# Designing a nanobody against a Tim44/TimA family protein

This site on a bacterial Tim44/TimA family putative adaptor protein mixes nonpolar side chains with charged ones, mostly acidic, across helices and strands. A binder has to cover the nonpolar surface while compensating any polar groups it shields from water.

Target sequence: TFEPEKFLDGSKMAYEMIVMSFADGDRKTLKSLLSREVFDGFVSAIADRESRGEKVQSSFVGINKAEIIGAEMKGNESHVTVRIISELISATLDKDDAVIDGDKEAVVEVKDVWTFARDTKSRDPNWKLVATEAED

Starting nanobody: QVQLQESGGGLVQAGGSLRLSCVASGRTPSRDTMVWFRQAPGKERKFVAAIRRERTSYAESVKGRFTISRDNAKNTVHLQMNSLKPEDTAVYYCHSFREKTLAIYWGKGTQVTVSS

Structure prediction before any mutation:
Amino acid sequence: TFEPEKFLDGSKMAYEMIVMSFADGDRKTLKSLLSREVFDGFVSAIADRESRGEKVQSSFVGINKAEIIGAEMKGNESHVTVRIISELISATLDKDDAVIDGDKEAVVEVKDVWTFARDTKSRDPNWKLVATEAED
Amino acid sequence: QVQLQESGGGLVQAGGSLRLSCVASGRTPSRDTMVWFRQAPGKERKFVAAIRRERTSYAESVKGRFTISRDNAKNTVHLQMNSLKPEDTAVYYCHSFREKTLAIYWGKGTQVTVSS
């Protein structure tokens, strides 16, 4: 049975884990949380960053808002879309530790629209991230 | 929203060349990463090449043969594929990734078939 407040709590935890795992290049954690398509995209970006000797320093400040904005069934999958407004500090450093993107200290607000899915016929209760969209 | 459309696939003899294009119908600022992936029948989707701003990267299997480029004025990314081999046969997918928001967009793919 679906409980929205429990789902949102889980989605906030997943959001933080995914953002931080991407920054850290933690492919194992990402694989467990992402659909194949999203995983392929994230790993490609991580591999590209590594090939250039670049690093991401990221700090998760918090989530200002998380709300369910849609839900639908696609075949046997339940899809729930969440709007998340978060605050992050993020900087990309080159191989010489010079900042080439972002800022090591500035807090920025990030608006995301993420869709999680779960196979309703599976005994696995875990949701996976299947779509990410920016909300400008 | 961003929609990606690939074109330029087809049938080509080994040793030949093809140029793939990916046109975006929404915003893809130059700092977004544009990526080509490919998927051979019965196999996993694999990375081919990426471009972010002016920096490029390539899978080892295509280095020296494929060149990715971007035309920001036309919101288009290209993949020049030279010295094609039968193992390059696959559906090629265009992919857009925005690092700060982790936003991901995929095209529908274009078929490349390389005959021996």

All structures and binding effects described here are computed, not measured. Numbering is sequential along each chain and follows no antibody scheme. Edits are always in the binder, and target residues are marked as such.

## Val35 to Leu

Val35 to Leu is predicted to help binding greatly. In CDR1, valine only grazes target Ser44, whereas the longer leucine rests against helical target Gly41, whose lack of a side chain allows a close approach. The pose also shifts, and binder Arg52 gains a salt bridge to target Asp48, so the benefit may be partly indirect. This variant becomes the current lead.

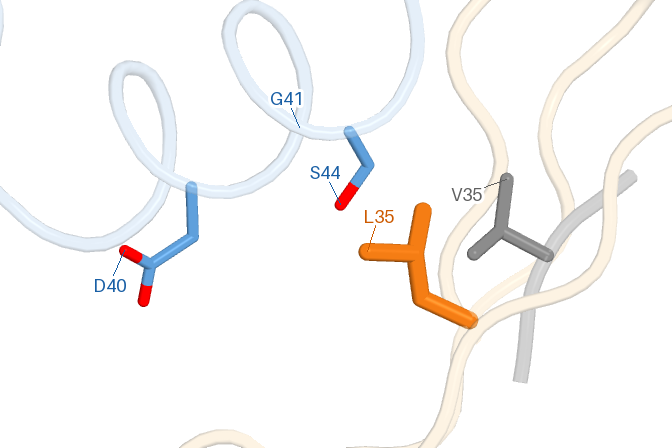
Val35 to Leu near target Asp40, Gly41 and Ser44, with the old side chain gray, the new one orange and target residues blue. Dashes in these pictures mark polar contacts in a single prediction; only those that persist from model to model count as bonds in the text.

## Ser57 to Arg

When introduced into this binder, Ser57 to Arg severely impairs predicted binding. The CDR2 serine has no stable contact in the current lead, while arginine hydrogen-bonds to target Ser44 and the backbone of target Asp40. These added contacts do not explain the loss, and the edit is dropped.

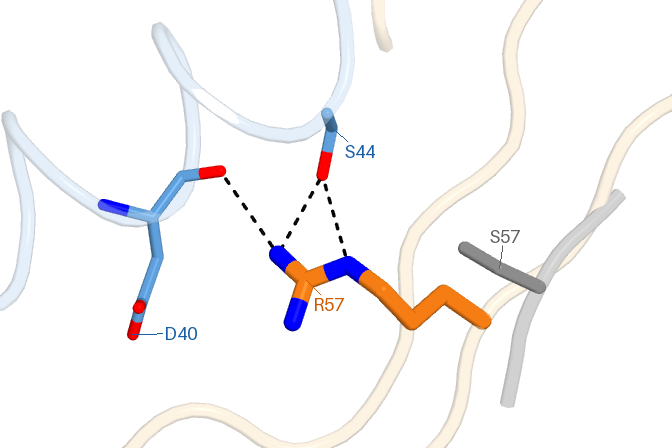
Ser57 to Arg near target Asp40 and Ser44.

## Leu35 to Val, Ser57 to Arg, Ile104 to Gln

Placed in the current lead, Leu35 to Val, Ser57 to Arg and Ile104 to Gln seem highly favorable to modelled binding. With valine restored and the pose shifted, binder Arg57 lies along target Ala47 and Asp48, forms a salt bridge with the latter and hydrogen-bonds to the backbone of target Ser44.

In CDR3, Gln104 keeps isoleucine's backbone bonds to target Thr132, trades contact with target Ala131 for Val38 and Phe42, and hydrogen-bonds to the Val38 backbone. No edit can take sole credit, but arginine's value appears to depend on its setting. This variant becomes the current lead.

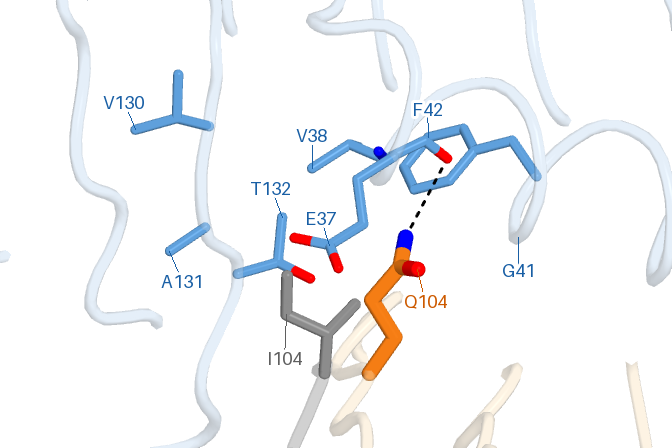
Ile104 to Gln near target Val38, Phe42, Ala131 and Thr132.

## Pro29 to Leu, Arg52 to Lys, Arg98 to Asn, Gln104 to Met

Relative to the current lead, Pro29 to Leu, Arg52 to Lys, Arg98 to Asn and Gln104 to Met do essentially nothing to predicted binding. Binder positions 29 and 98 have little or no contact, and Lys52 leaves a positive charge beside target Arg52. Methionine loses the hydrogen bond to target Val38 but fits against target Val38, Gly41 and Phe42, which may compensate. None of the edits is kept.

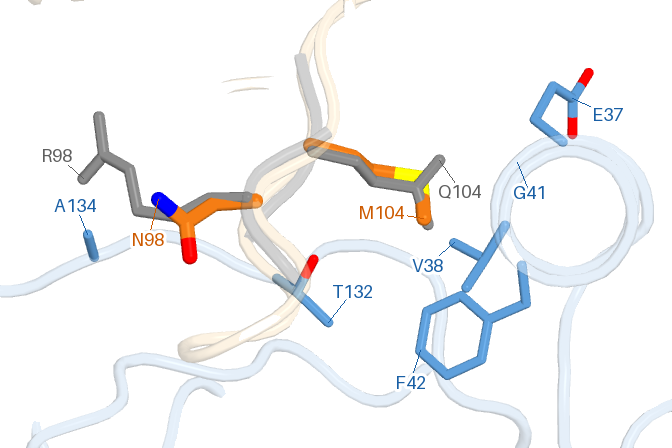
Gln104 to Met and Arg98 to Asn near target Val38, Phe42, Thr132 and Ala134.

## Glu99 to Gln

Glu99 to Gln neither helps nor hurts computed binding. The neutral amide in CDR3 still touches target Phe22 but gives up the salt bridge to target Arg49, suggesting that this charge pair brings little net benefit. The current lead stands.

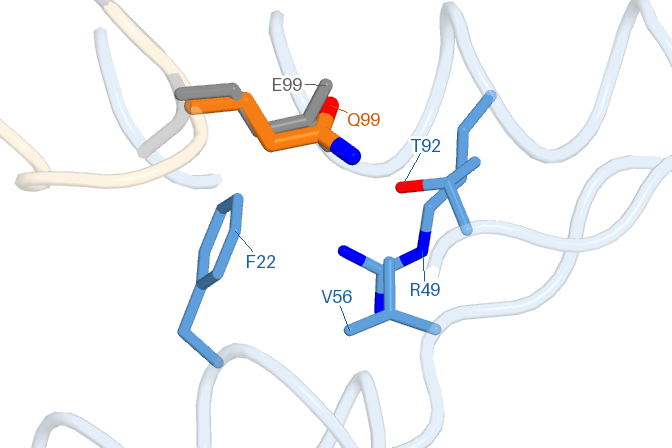
Glu99 to Gln near target Phe22 and Arg49.

## Lys100 to Leu

Introduced alone, Lys100 to Leu has no appreciable effect on predicted binding. Lysine has no lasting partner, while leucine reaches target Val108 and Val110 on a strand. The nonpolar match looks suitable but yields no clear gain, so the current lead is unchanged.

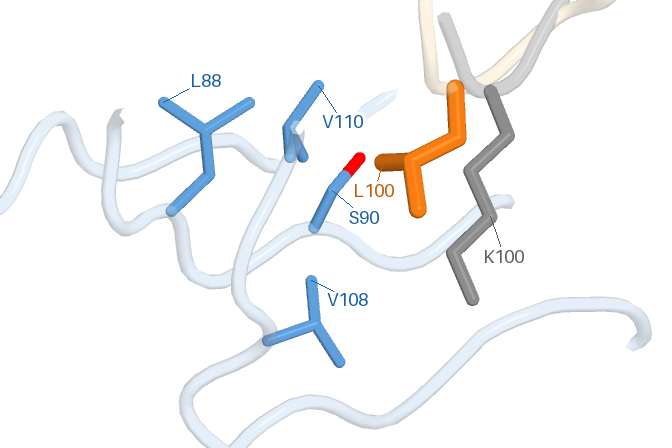
Lys100 to Leu near target Val108 and Val110.

## Thr33 to Asn, Arg57 to Ile, Leu102 to His, Ala103 to Ser

Together, Thr33 to Asn, Arg57 to Ile, Leu102 to His and Ala103 to Ser seem very unfavorable to modelled binding. Binder Asn33 gains hydrogen bonds to target Ser44, and Ser103 keeps alanine's contacts. However, isoleucine cannot form the salt bridge to target Asp48, and the more polar histidine loses leucine's contacts with target Phe22 and Phe42 while reaching target Trp114. Either loss could be responsible, and the variant is discarded.

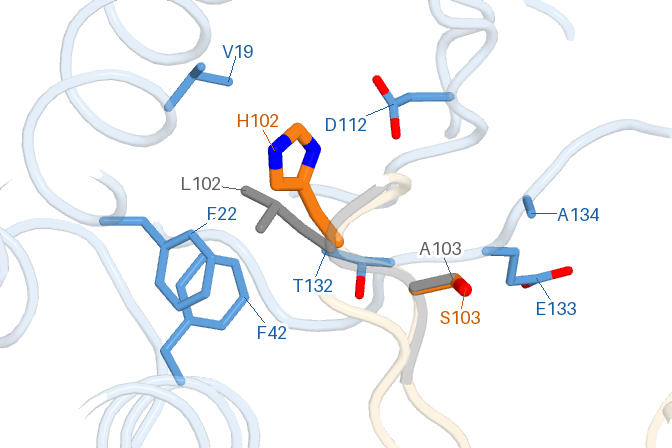
Leu102 to His and Ala103 to Ser near target Val19, Phe22, Phe42 and Glu133.

## Thr33 to Lys, Arg57 to Lys, Leu102 to Val

The variant with Thr33 to Lys, Arg57 to Lys and Leu102 to Val sharply reduces predicted binding. Binder Lys33 adds hydrogen bonds to target Ser44, but Lys57, despite its charge, loses arginine's salt bridge and hydrogen bond. The shorter valine touches target Phe22, Phe42 and Trp114 but no longer Val19. Conservative swaps may fail here because shape matters as well as chemical class. The current lead stays.

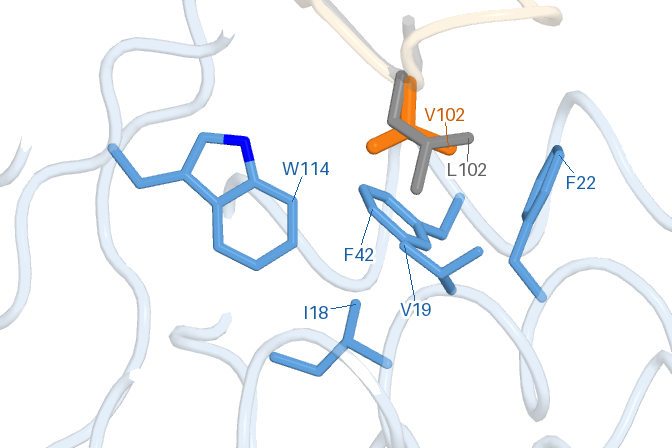
Leu102 to Val near target Val19, Phe22, Phe42 and Trp114.

## Thr28 to Asn, Arg52 to Leu, Glu99 to Ile, Lys100 to Leu

Evaluated together, Thr28 to Asn, Arg52 to Leu, Glu99 to Ile and Lys100 to Leu help predicted binding. Binder position 28 stays out of contact, while Leu52 removes a positive charge from beside target Arg52. Binder Ile99 gives up the bridge to target Arg49 and brushes target Phe22, Val56 and Thr92, and binder Leu100 covers target Val108 and Val110. Binder Arg53 also gains a salt bridge to target Asp101.

Relief of charge repulsion is a plausible contributor, since Lys100 to Leu did little alone, but it is not isolated. All four edits enter the current lead.

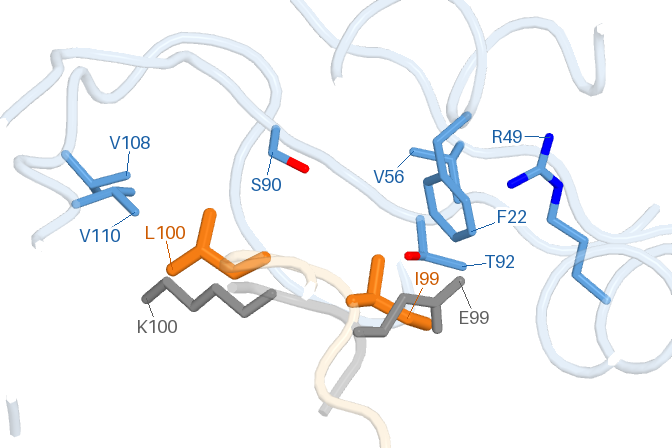
Glu99 to Ile and Lys100 to Leu near target Phe22, Arg49, Val108 and Val110.

## Arg55 to Tyr, Phe97 to Leu, Ala103 to Leu, Gln104 to Lys

In this binder, Arg55 to Tyr, Phe97 to Leu, Ala103 to Leu and Gln104 to Lys greatly impair predicted binding. The complex cannot be modelled reliably, so the new contacts are unknown. The edits remove the arginine paired with target Glu54 and the ring lying on target Phe22, Gly41, Phe42 and Ala45, and add bulk and charge to the segment that bonds to target Thr132. None is retained.

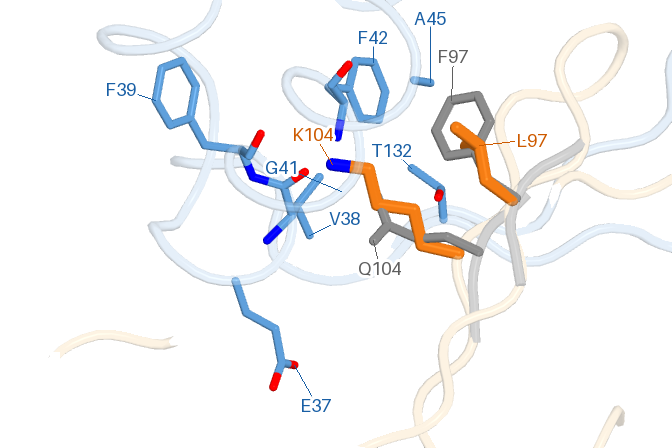
Gln104 to Lys and Phe97 to Leu, laid onto the earlier design's pose, near target Val38, Gly41, Phe42 and Ala45.

## Arg31 to Gln, Arg57 to Lys, Ile99 to Leu, Leu102 to Pro

The combination of Arg31 to Gln, Arg57 to Lys, Ile99 to Leu and Leu102 to Pro appears strongly unfavorable to computed binding. No trustworthy pose emerges. Proline restricts the backbone and lacks an amide hydrogen, so it could disrupt the hydrogen bond from binder position 102 to target Thr132. Losing binder Arg57 may add to the cost. The variant is set aside.

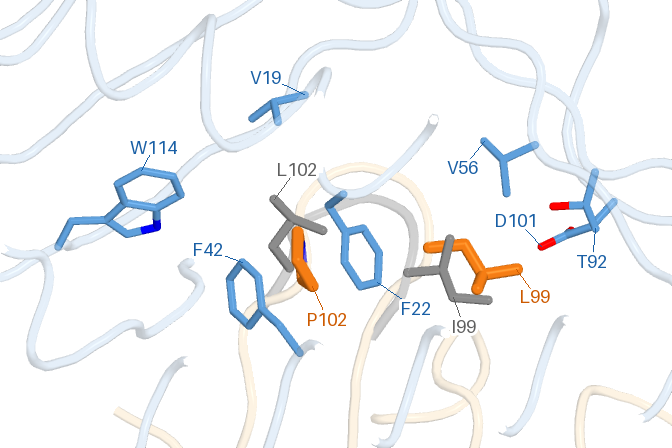
Leu102 to Pro and Ile99 to Leu with target Val19, Phe22, Phe42 and Trp114.

## Leu52 to Lys, Arg57 to Asn, Leu100 to Arg

Relative to the current lead, Leu52 to Lys, Arg57 to Asn and Leu100 to Arg reduce predicted binding. Lysine finds no stable partner, asparagine only skims target Asp48 and Ser51, and arginine makes little of leucine's contact with target Val108 and Val110. The salt bridges to target Asp48 and Asp101 disappear, which probably contributes. The edits are dropped.

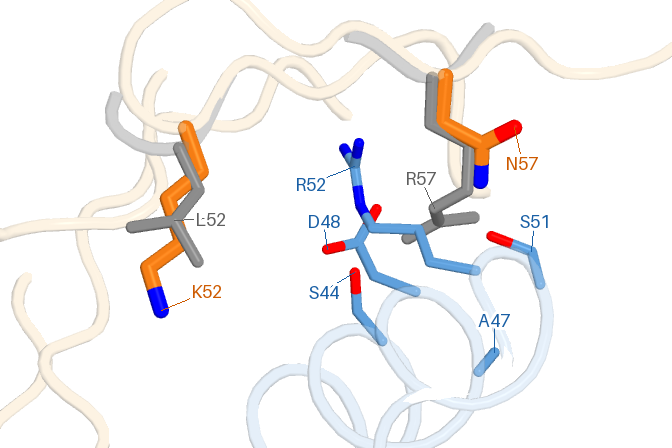
Arg57 to Asn and Leu52 to Lys near target Asp48, Ser51 and Arg52.

## Gln104 to Arg

Evaluated alone, Gln104 to Arg badly hurts predicted binding. Glutamine sits against target Val38 with its backbone bonded to target Thr132, whereas the arginine variant cannot be placed with confidence. Since isoleucine, glutamine and methionine are all accommodated, this position may reject a long, positively charged side chain. Glutamine stays.

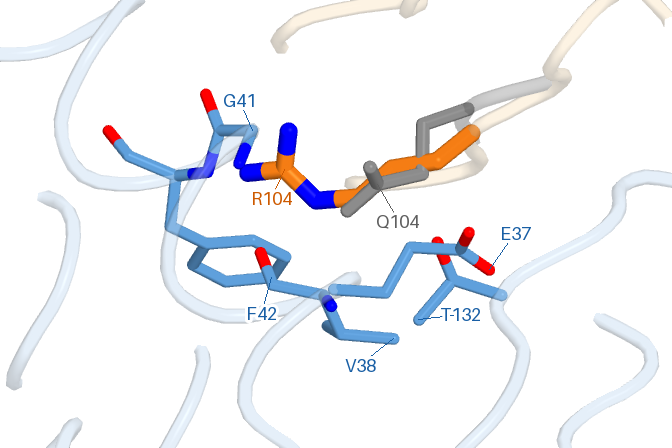
Gln104 to Arg, laid onto the earlier design's pose, near target Val38, Phe42 and Thr132.

## Arg27 to Gln

When introduced into CDR1, Arg27 to Gln impairs modelled binding. Arginine forms a salt bridge with target Asp136, while glutamine makes no sustained contact. That charge pair seems useful, although binder Phe37 and Arg53 also lose contacts. Arginine is retained.

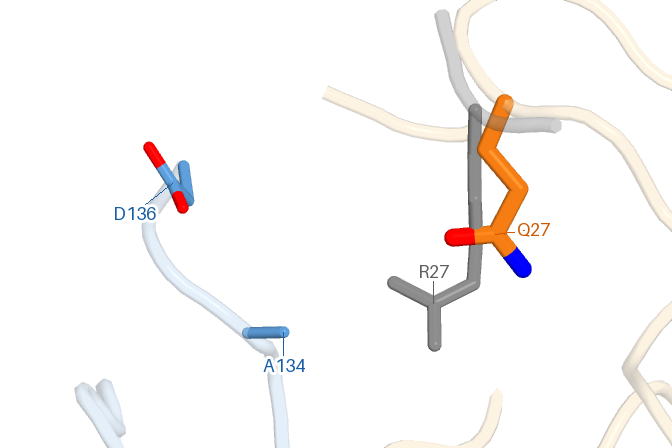
Arg27 to Gln near target Ala134 and Asp136.

## Thr33 to Ile, Ala103 to Leu, Tyr105 to Lys

In the current lead, Thr33 to Ile, Ala103 to Leu and Tyr105 to Lys seem highly unfavorable to predicted binding. Isoleucine gains packing against target Ala45 and Asp48, but leucine loses alanine's contact with target Glu133. Lysine scarcely reaches that glutamate and lacks tyrosine's hydrogen bond to the backbone of target Ala134. Binder Gln104 also loses its backbone-to-backbone bond with target Thr132, suggesting that CDR3 is less well seated. The variant is discarded.

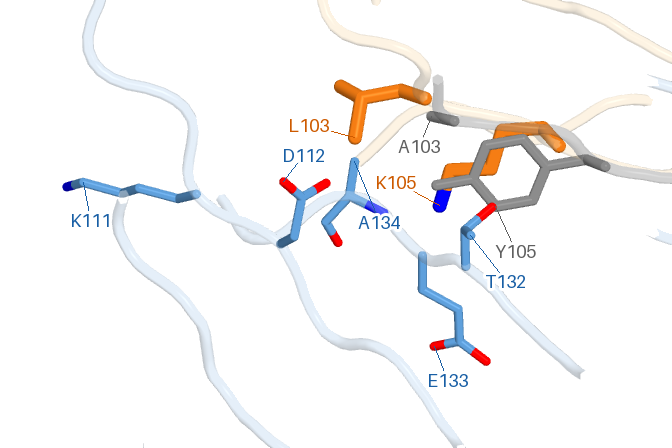
Ala103 to Leu and Tyr105 to Lys near target Thr132, Glu133 and Ala134.

## Ile99 to Leu, Leu100 to Phe, Tyr105 to Phe

The effect of Ile99 to Leu, Leu100 to Phe and Tyr105 to Phe is a large drop in computed binding. Binder Leu99 settles against target Phe22, and Phe100 extends its position's contacts to target Ser90. However, removing tyrosine's hydroxyl costs the bond to target Ala134, and binder Thr101 and Leu102 lose some packing. The missing hydroxyl or the bulkier ring could be responsible. The current lead is unchanged.

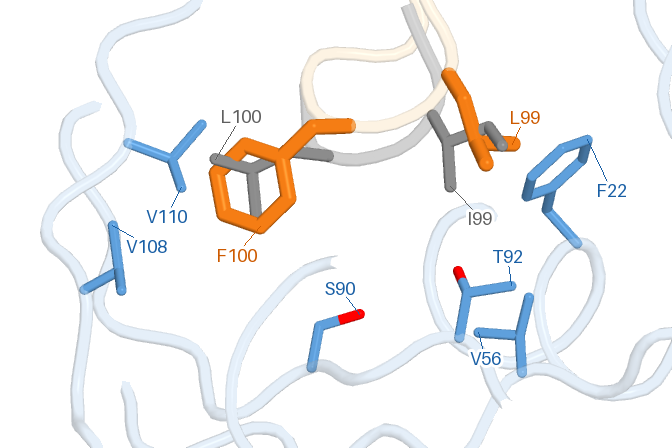
Leu100 to Phe and Ile99 to Leu near target Phe22, Ser90, Val108 and Val110.

## Arg53 to Asn, Arg57 to Asn, Ile99 to Glu, Leu100 to Arg

Together, Arg53 to Asn, Arg57 to Asn, Ile99 to Glu and Leu100 to Arg hurt predicted binding. Glutamate restores the salt bridge to target Arg49, and binder Arg100 replaces Arg53 as the partner of target Asp101. These pairs apparently fail to offset the lost grip on target Asp48, Val108 and Val110. The edits are not kept.

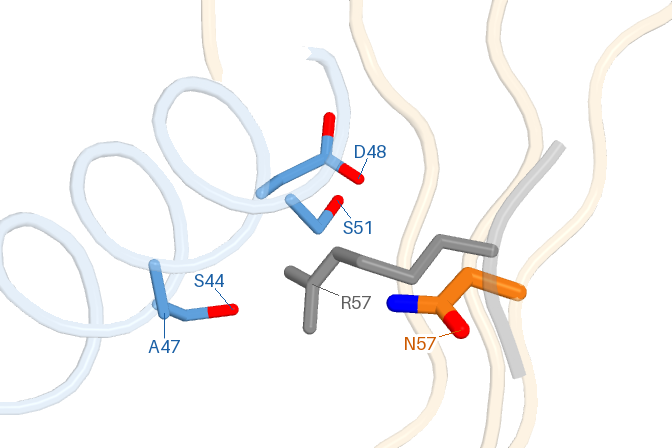
Arg57 to Asn near target Ser44, Ala47, Asp48 and Ser51.

## The resulting design and what the target favors

The best design carries Thr28 to Asn, Arg52 to Leu, Ser57 to Arg, Glu99 to Ile, Lys100 to Leu and Ile104 to Gln. It is predicted to bind far better than the starting nanobody, with a confidently modelled interface.

Final sequence: QVQLQESGGGLVQAGGSLRLSCVASGRNPSRDTMVWFRQAPGKERKFVAAILRERTRYAESVKGRFTISRDNAKNTVHLQMNSLKPEDTAVYYCHSFRILTLAQYWGKGTQVTVSS

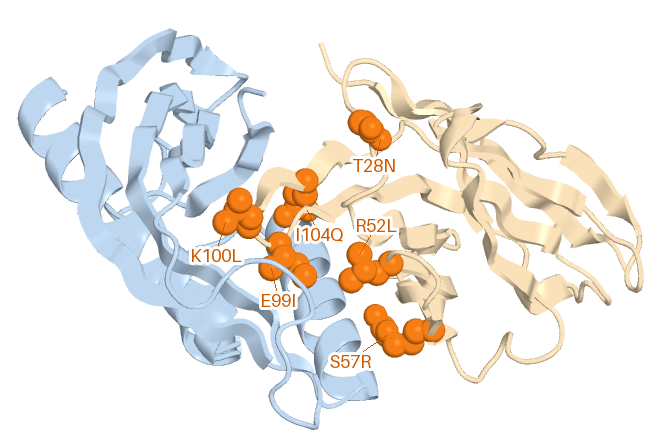
The final complex, with the target pale blue, the binder pale orange and side chains that differ from the start as orange spheres.

The predictions favor a CDR3 that combines nonpolar packing with backbone hydrogen bonds to target Thr132. Binder Phe97 and Leu102 cover target Phe22 and Phe42, and binder Leu100 covers target Val108 and Val110. Binder position 104 suits an uncharged glutamine or, apparently, methionine. A small Ala103 and a hydroxyl-bearing Tyr105 fit target Glu133 and Ala134, although that evidence comes from combined edits.

Around this core, the predictions favor binder arginines at 27, 53 and 57, facing target Asp136, Asp101 and Asp48, with Arg57 apparently useful only when the pose allows that pairing. A neutral residue may be preferable at binder position 52, and position 99 need not be charged. They disfavor positive charge at binder position 104, and every variant that replaces Leu102 or the paired Arg57 fares worse, even where it gains contacts elsewhere.